The target is an alpha/beta hydrolase from Streptomyces, possibly a single domain of it.

Target sequence: MVVAHSLGTVVAYEALCAERRHRDLTLVTLGSPLGIRNLVLDRLDPAPLSGRARWPGAVRAWTNVADGSDVVALVPELAPAFGEAVRDVRVHNGTHAHDARPYLTAAETGRAIAEALGMPGA

Starting nanobody, numbered sequentially along the chain: QVQLVESGGGLVQPGGSLRLSCAASGFTGEIIALAWFRQAPGKEREGVSWLIEGFGLTTYVDSVKDRFTISRHNANNTVYLQMNMLKPEDTAIYYCAAVELGSDGTGYGGMNYWGQGTQVTVSS

The two are predicted to dock like this:
């Protein structure tokens, strides 16, 4: 399992694209800037091809969690750029929309982490 | 450094109870999950119980369901595993484990931090 927040999602994405030994990892991204064109998306390694980013080969499942008021998650849905297999989930974090803690208290995040850890009944 | 220290293991008769404790310290980021694992002699380590922080979801492997209870005491930063109706097949080294979202916004792999383990022996 890989869980990442904010700019940590860029580090995680690039690391998981370079990962060759694992193919069953689960990725959970929280408040991710990955979809922001020119500043982030177009500067990724590996670079997108014709506006379509590479799916990280080590990843079996990807849940992306974004608050629509999170200014870092300016593009809150990642499926258009990264593939339809991304499960985009919207949450409402209140006044600290970008902070990690509100994201971590959301039921949707908790379920994604439980699935990633292989918890029984998840 | 991050430390997880287990205690409360011992020898108990079948049908008995034990409470394991895991004292957690040195975390600088958000704890995502806490768990208990066990490893019996000659077997692979297996997950026993999980607690997802923030959301508060708890779950158990079927073999311990309704007998074991995971809980957390926030005042002393301690995780507990209450083990009731113990059976000889529960004999193992029990490990506390945790996943942290680091201050850099990343948490990699499964459980990132592990305790040293505490022995539980269920025998007549």
């Amino acid at each position: 399992m890989v869980v990442a927040h904010s700019l940590g999602t860029v580090v995680a994405y690039e690391a998981l694209c370079a990962e060759r030994r694992h193919r069953d990892l689960t990725l959970v991204t929280l408040g991710s800037p990955l979809g922001i064109r020119n500043l982030v998306l177009d500067r990724l390694d590996p670079a997108p091809l014709s506006g379509r980013a590479r799916w990280p080969g080590a990843v079996r499942a990807w849940t992306n969690v974004a608050d629509g008021s999170d200014v870092v998650a300016l593009v809150p849905e990642l499926a258009p750029a990264f593939g339809e297999a991304v499960r985009d989930v919207r949450v409402h974090n209140g006044t600290h929309a970008h902070d990690a803690r509100p994201y971590l208290t959301a039921a949707e995040t908790g379920r994604a982490i439980a699935e990633a850890l292989g918890m029984p009944g998840a | 450094q991050v430390q997880l220290v287990e205690s409360g293991g011992g020898l108990v008769q079948p049908g008995g109870s034990l409470r394991l404790s895991c004292a957690a310290s040195g975390f600088t980021g958000e704890i995502i999950a806490l768990a208990w694992f066990r490893q019996a002699p000659g077997k692979e380590r297996e997950g026993v119980s999980w607690l997802i922080e923030g959301f508060g979801l708890t779950t158990y492997v079927d073999s311990v369901k309704d007998r074991f209870t995971i809980s957390r005491h926030n005042a002393n930063n301690t995780v507990y595993l209450q083990m009731n109706m113990l059976k000889p097949e529960d004999t193992a080294i029990y490990y506390c484990a945790a996943v942290e979202l680091g201050s850099d916004g990343t948490g990699y792999g499964g459980m990132n931090y592990w305790g040293q383990g505490t022995q539980v022996t269920v025998s007549s």

All structures and binding outcomes here are computational predictions, and none has been measured.

## Step 1: A33R

The binder's A33, in CDR1, only grazes target L117. The predicted verdict on A33R is greatly reduced binding. The model cannot place the variant reliably, probably because a long, charged arginine fits poorly beside a nonpolar helix face. The starting design remains the running best.

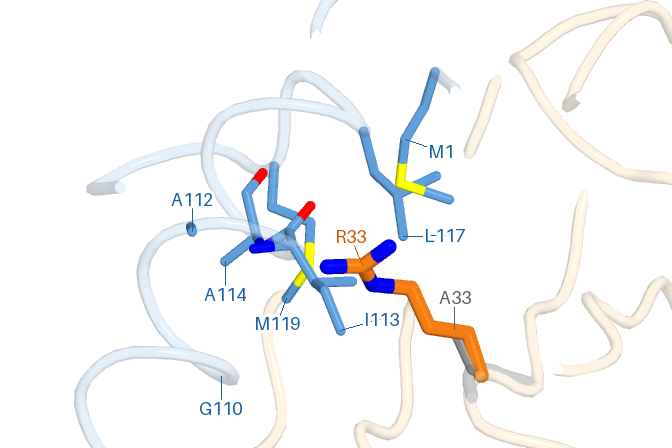
A33R, overlaid on the earlier pose near target I113, L117 and M119, with the old side chain gray, the new one orange and the target blue. Only one of the repeated predictions is pictured each time, with dashes for its possible hydrogen bonds; the discussion ignores those that don't recur across predictions.

## Step 2: T59D

In CDR2, T59 rests on target M119 and hydrogen-bonds to the backbone of target P120. Assuming the binder acquires T59D, the modelled complex will be far less stable. No convincing pose emerges. Aspartate normally cannot donate a hydrogen bond as threonine does, and its charge likely suits methionine poorly. T59 stays.

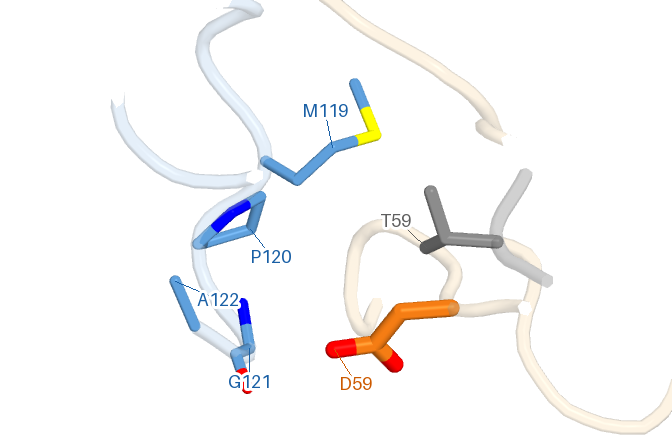
T59D beside target M119, P120 and G121.

## Step 3: I32L

I32, in CDR1, lies against V3 on a target strand and I113 on a target helix. I32L is expected to improve binding. Leucine keeps V3 and trades I113 for target L104. It is just as hydrophobic but branches farther from the backbone, which may fit this patch better. This variant becomes the running best.

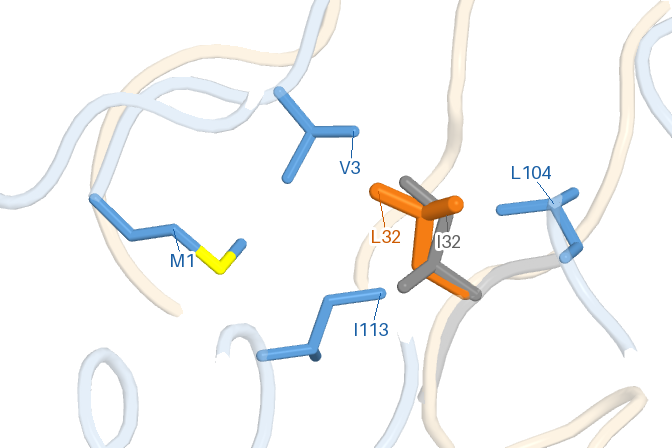
I32L among target V3, L104 and I113.

## Step 4: T106I

The binder's T106, in CDR3, sits against target G8. The computed verdict on T106I is improved binding. Isoleucine holds G8 and also reaches target V11, although binder M111 loses target L117. With the loop in this arrangement, extra nonpolar surface against valine plausibly outweighs that loss. T106I is carried forward.

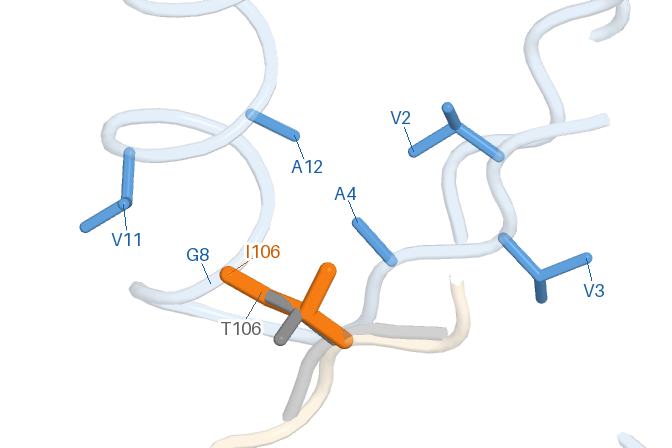
T106I near target G8, V11 and A12.

## Step 5: T59H, L101W and G105I

Binder T59 meets target M119 and P120. In CDR3, L101 leans on target V3, and G105 forms a backbone hydrogen bond with target H5. With T59H, L101W and G105I together, the complex is predicted to be much less stable. Its arrangement becomes uncertain. Each change adds bulk, so crowding is plausible, but none can be singled out. All are dropped.

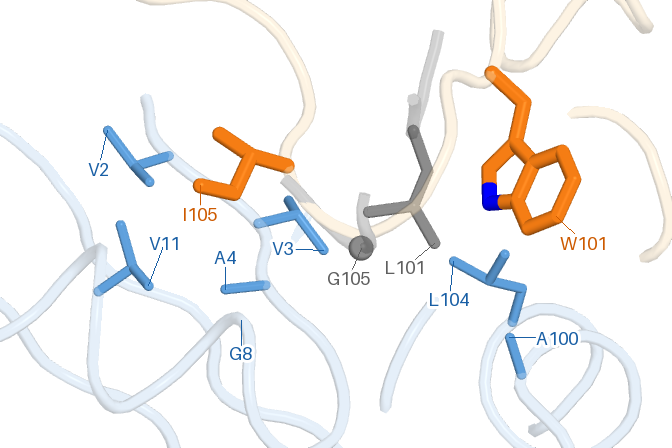
L101W and G105I near target V3, A4, G8 and L104.

## Step 6: G54I

G54, in CDR2, brushes target L104 and T105. G54I is expected to weaken binding sharply. Yet isoleucine packs against both and against target R101. Binder E30 and F55 gain packing on target R101 and A106, respectively, while binder I52 loses target G110. The added contacts do not explain the result; the loop may need glycine's small size or backbone freedom. G54 stays.

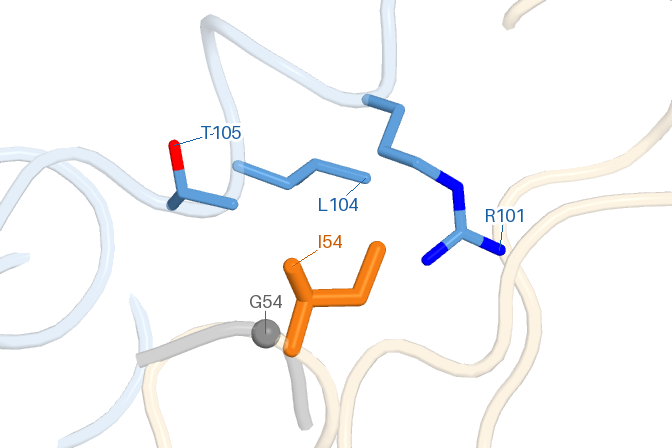
G54I beside target R101, L104 and T105.

## Step 7: F55W

The neighboring F55 covers target A107 and G110, small helix residues that leave room for a ring. The predicted verdict on F55W is essentially unchanged binding. Tryptophan keeps those contacts and adds target R111, apparently doing much the same job as phenylalanine. The running best retains F55.

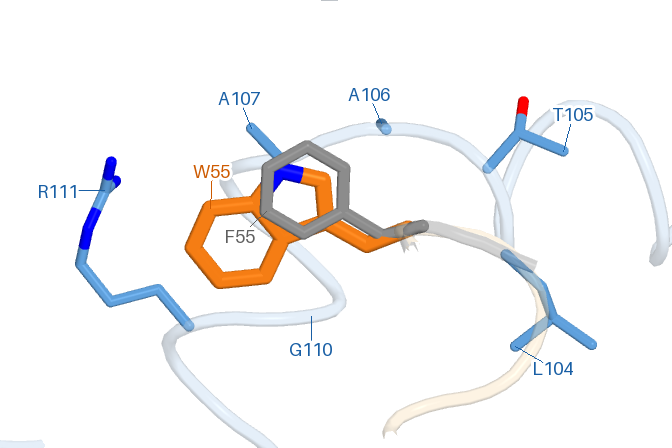
F55W near target A107, G110 and R111.

## Step 8: D104T

The binder's D104, in CDR3, makes only glancing contact with target G8. Assuming the binder acquires D104T, the modelled complex will be far more stable.

Threonine itself just skims target V2, A12 and A15, but its surroundings rearrange. Binder L32 regains target I113, W50 gains target L117, and L101 gains target A4. Binder G105 gives up its bond to target H5, and I106 leaves target G8 and V11 for E19, H22 and L25. Removing a charge near nonpolar residues probably lets CDR3 settle differently. This is the new running best.

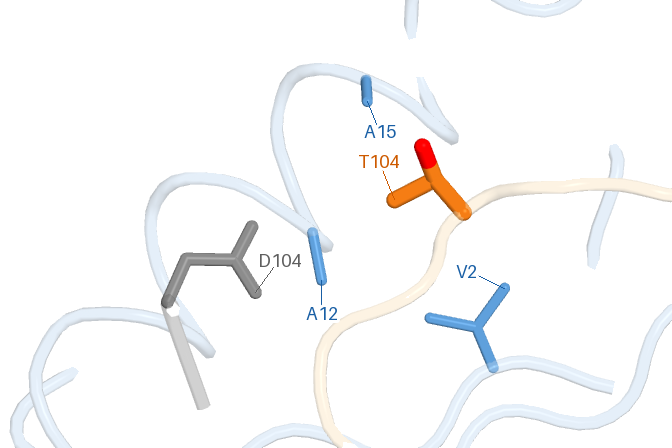
D104T near target V2, A12 and A15, with the old binder overlaid on the new pose.

## Step 9: L32G, G54K and I106T

Binder L32 now contacts target V3, L104 and I113, G54 skirts target L104 and T105, and I106 rests on target E19, H22 and L25. Together, L32G, G54K and I106T are expected to weaken binding severely. No dependable pose results. Removing leucine's packing and replacing glycine are both plausible causes, but their effects cannot be separated. None of the changes is kept.

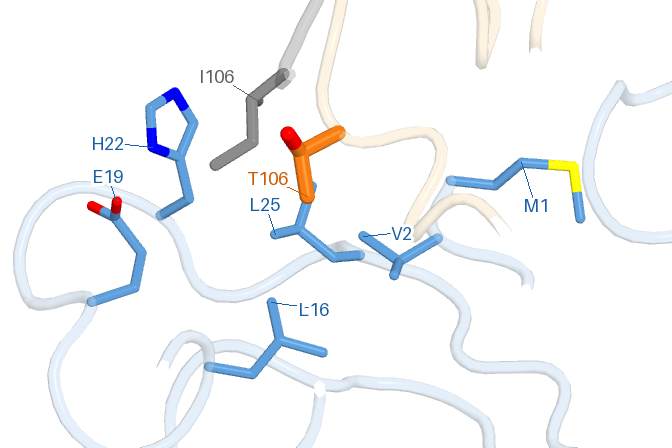
I106T, overlaid on the earlier pose near target E19, H22 and L25.

## Step 10: S103I

S103, in CDR3, lightly touches target M1, V2 and V3. The computed verdict on S103I is reduced binding. Isoleucine only grazes target V2 and A15. Binder G110 and N112 lose their hydrogen bonds to the backbone of target M1, and L32 loses target I113. The branched side chain seems to disturb the loop while offering little packing. S103 stays.

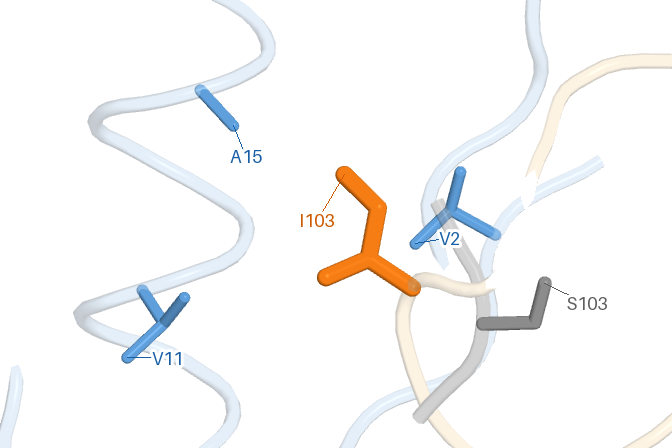
S103I near target V2, V11 and A15.

## Step 11: L32V, L101K and G105L

Binder L32 lies against target V3, L104 and I113, L101 covers target V3, A4 and H5, and G105 is just within reach of target M1. With L32V, L101K and G105L, the complex is predicted to be far less stable. The model finds no trustworthy placement. Lysine's charge against the largely nonpolar strand is one suspect, though this combination cannot establish that. The running best is unchanged.

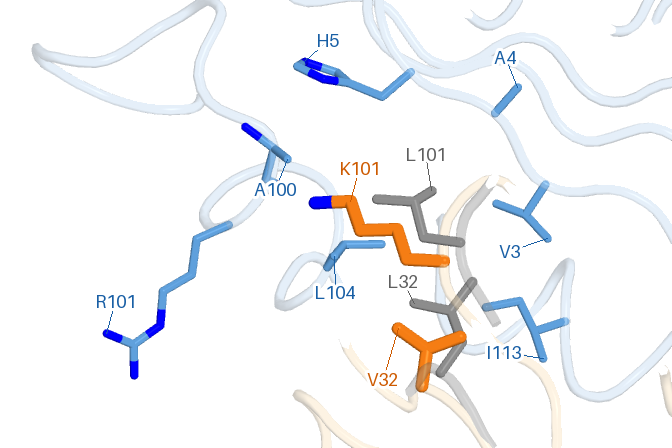
L101K and L32V, overlaid on the earlier pose near target V3, A4, H5, L104 and I113.

## Step 12: I106L

Binder I106 sits against target E19, H22 and L25. I106L is expected to leave binding about as it is. Leucine touches the same residues, suggesting that this site cares little where the side chain branches. I106 is retained.

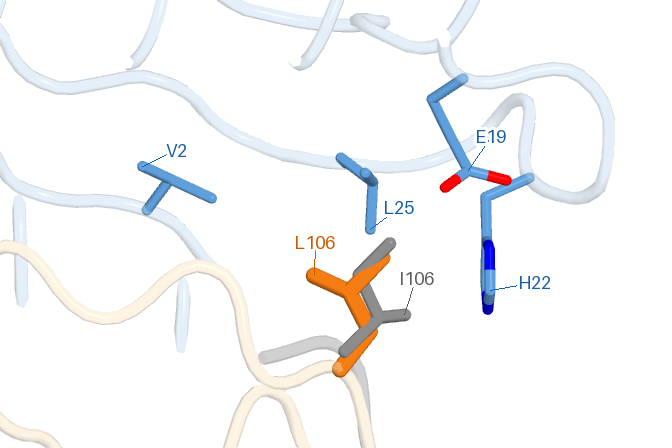
I106L beside target E19, H22 and L25.

## Step 13: T59M

Binder T59 still packs against target M119 and bonds to the P120 backbone. The predicted verdict on T59M is reduced binding. Methionine contacts both residues but loses the hydrogen bond, and binder I52 slips off target G110. Alongside T59D, this suggests that threonine's small size and hydroxyl are hard to replace. T59 stays.

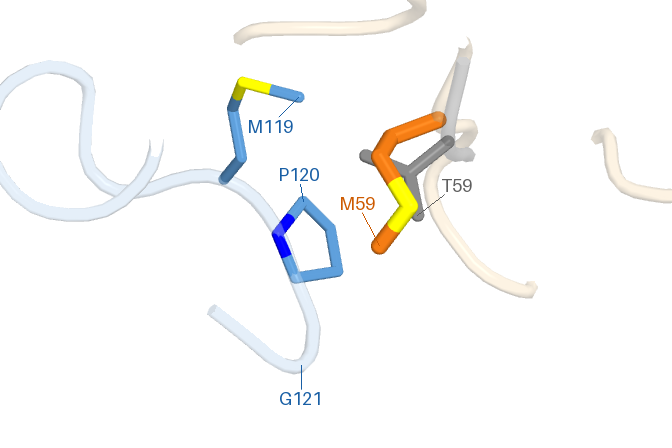
T59M beside target M119, P120 and G121.

## Step 14: A33L

Binder A33 is in faint contact with target I113 and L117. Assuming the binder acquires A33L, the modelled complex will be much less stable. Leucine does pack against L117, and binder T104 gains target A12. However, binder L32, W50 and L57 lose target I113, L117 and M119, respectively. Since arginine also fares badly here, limited room is the likely problem. A33 stays.

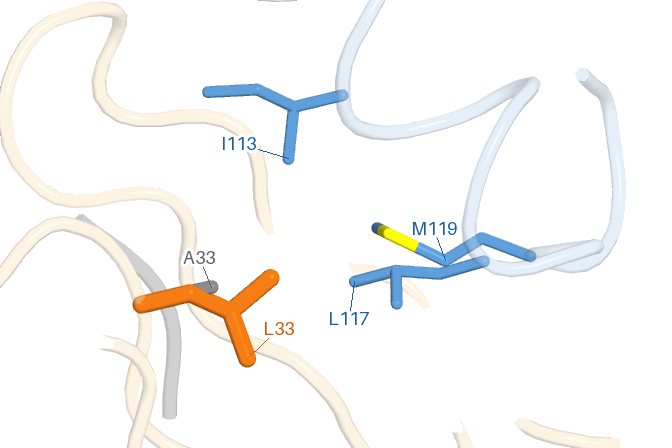
A33L near target I113, L117 and M119.

## Step 15: I52L, F55W and G105S

In CDR2, I52 contacts target G110, I113, A114 and M119, while F55 covers target A107 and G110. Binder G105 grazes target M1. The combination of I52L, F55W and G105S is expected to improve binding.

L52 keeps its predecessor's partners except G110. W55 now hydrogen-bonds to the backbone at target L104 and A106 and packs against target L104, T105, T109, G110 and I113. S105 has no consistent partner. Binder T104 gains target A15, while L32 loses target I113 and V99 loses target M1.

Leucine may make room for tryptophan to settle differently. But F55W alone was neutral in an earlier design, and the other changes are not isolated, so the credit belongs to the set. All three enter the running best.

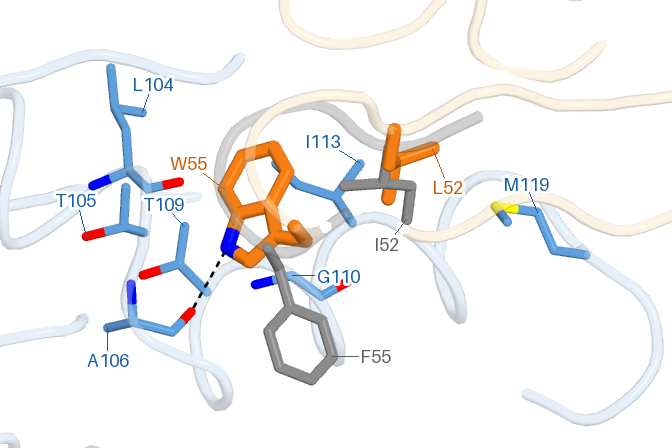
F55W and I52L among target L104, A106, G110, I113 and M119.

## Step 16: I106N

Binder I106 now rests on target H22 and L25. The computed verdict on I106N is roughly unchanged binding. Asparagine keeps L25, drops H22 and hydrogen-bonds to the backbone of target M1, which binder V99 also touches again. A polar bond apparently offsets the lost packing. The running best keeps I106.

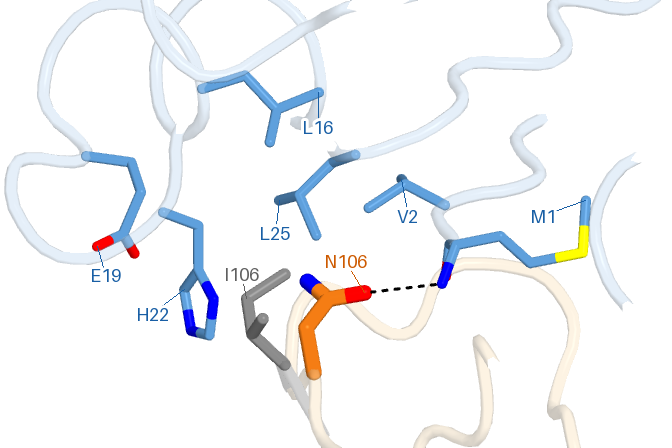
I106N near target M1, H22 and L25.

## Step 17: W50Y, G102I and T104I

W50, in CDR2, spans target L117, M119 and P120. In CDR3, G102 forms a backbone hydrogen bond with target V3, and T104 leans on target A15. With W50Y, G102I and T104I, the complex is predicted to be far less stable.

The smaller Y50 loses L117, and binder V99 swaps target L117 for M1. I102 keeps the backbone bond and adds target A4 and G8, while I104 packs against target V2, A12 and A15. Losing contact with L117 may matter, but this step alone cannot assign blame. The set is dropped.

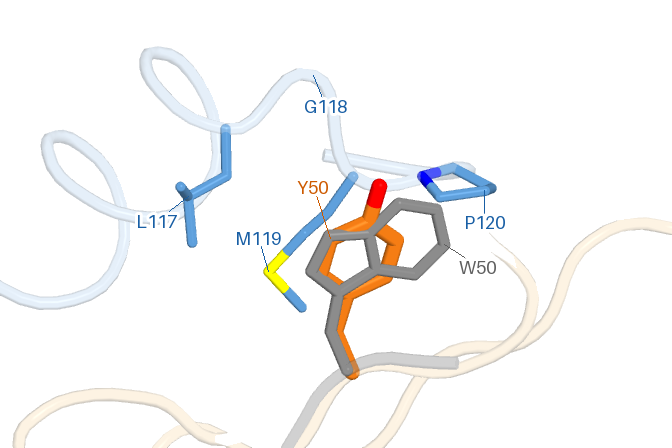
W50Y beside target L117, M119 and P120.

## Step 18: G102I

Binder G102, bonded to the backbone of target V3, now changes alone. G102I is expected to weaken binding greatly. Again the bond survives and isoleucine contacts target A4 and G8. Binder V99 gains target M1, but T104 loses target A15. The contacts hardly explain so large a drop; isoleucine may strain a backbone shape that glycine adopts easily. G102I could account for the previous result by itself, leaving W50Y and T104I unresolved. G102 stays.

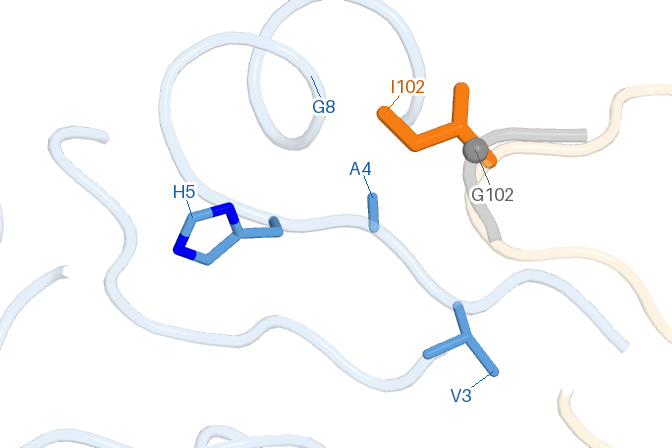
G102I near target V3, A4, H5 and G8.

## What this target wants

The overall best is the design from step 15, carrying I32L, I52L, F55W, D104T, G105S and T106I. It is predicted to bind far better than the starting nanobody, and its interface is modelled with confidence.

Final sequence: QVQLVESGGGLVQPGGSLRLSCAASGFTGEILALAWFRQAPGKEREGVSWLLEGWGLTTYVDSVKDRFTISRHNANNTVYLQMNMLKPEDTAIYYCAAVELGSTSIGYGGMNYWGQGTQVTVSS

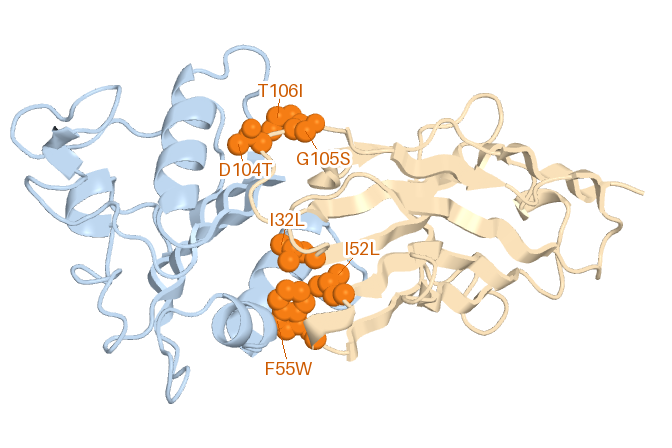
The whole final complex, with the target pale blue, the binder pale orange and side chains that differ from the start as orange spheres.

The predictions favor nonpolar side chains over the target's first strand and the helix surfaces from L104 to L117. Binder L32 and L101 cover target V3 and L104, while W50, L52, L57, V99 and M111 share the patch from target I113 to P120. W55 adds aromatic packing and backbone hydrogen bonds, and is favored in company with L52 and S105.

Polar contacts frame this packing. Binder E30 forms a salt bridge with target R101, and T59 bonds to the backbone of target P120, where threonine outperforms the replacements tried. In CDR3, G102 bonds to the backbone of target V3, and G110 and N112 to that of target M1. Uncharged threonine is strongly favored over aspartate at binder position 104, while position 106, in the loop's later arrangement, accepts isoleucine, leucine or asparagine.

Above all, the predictions favor keeping binder A33, G54, G102 and S103 small and avoiding charge at binder positions 33, 59 and 104. Added bulk at the small positions can create contacts and still weaken predicted binding.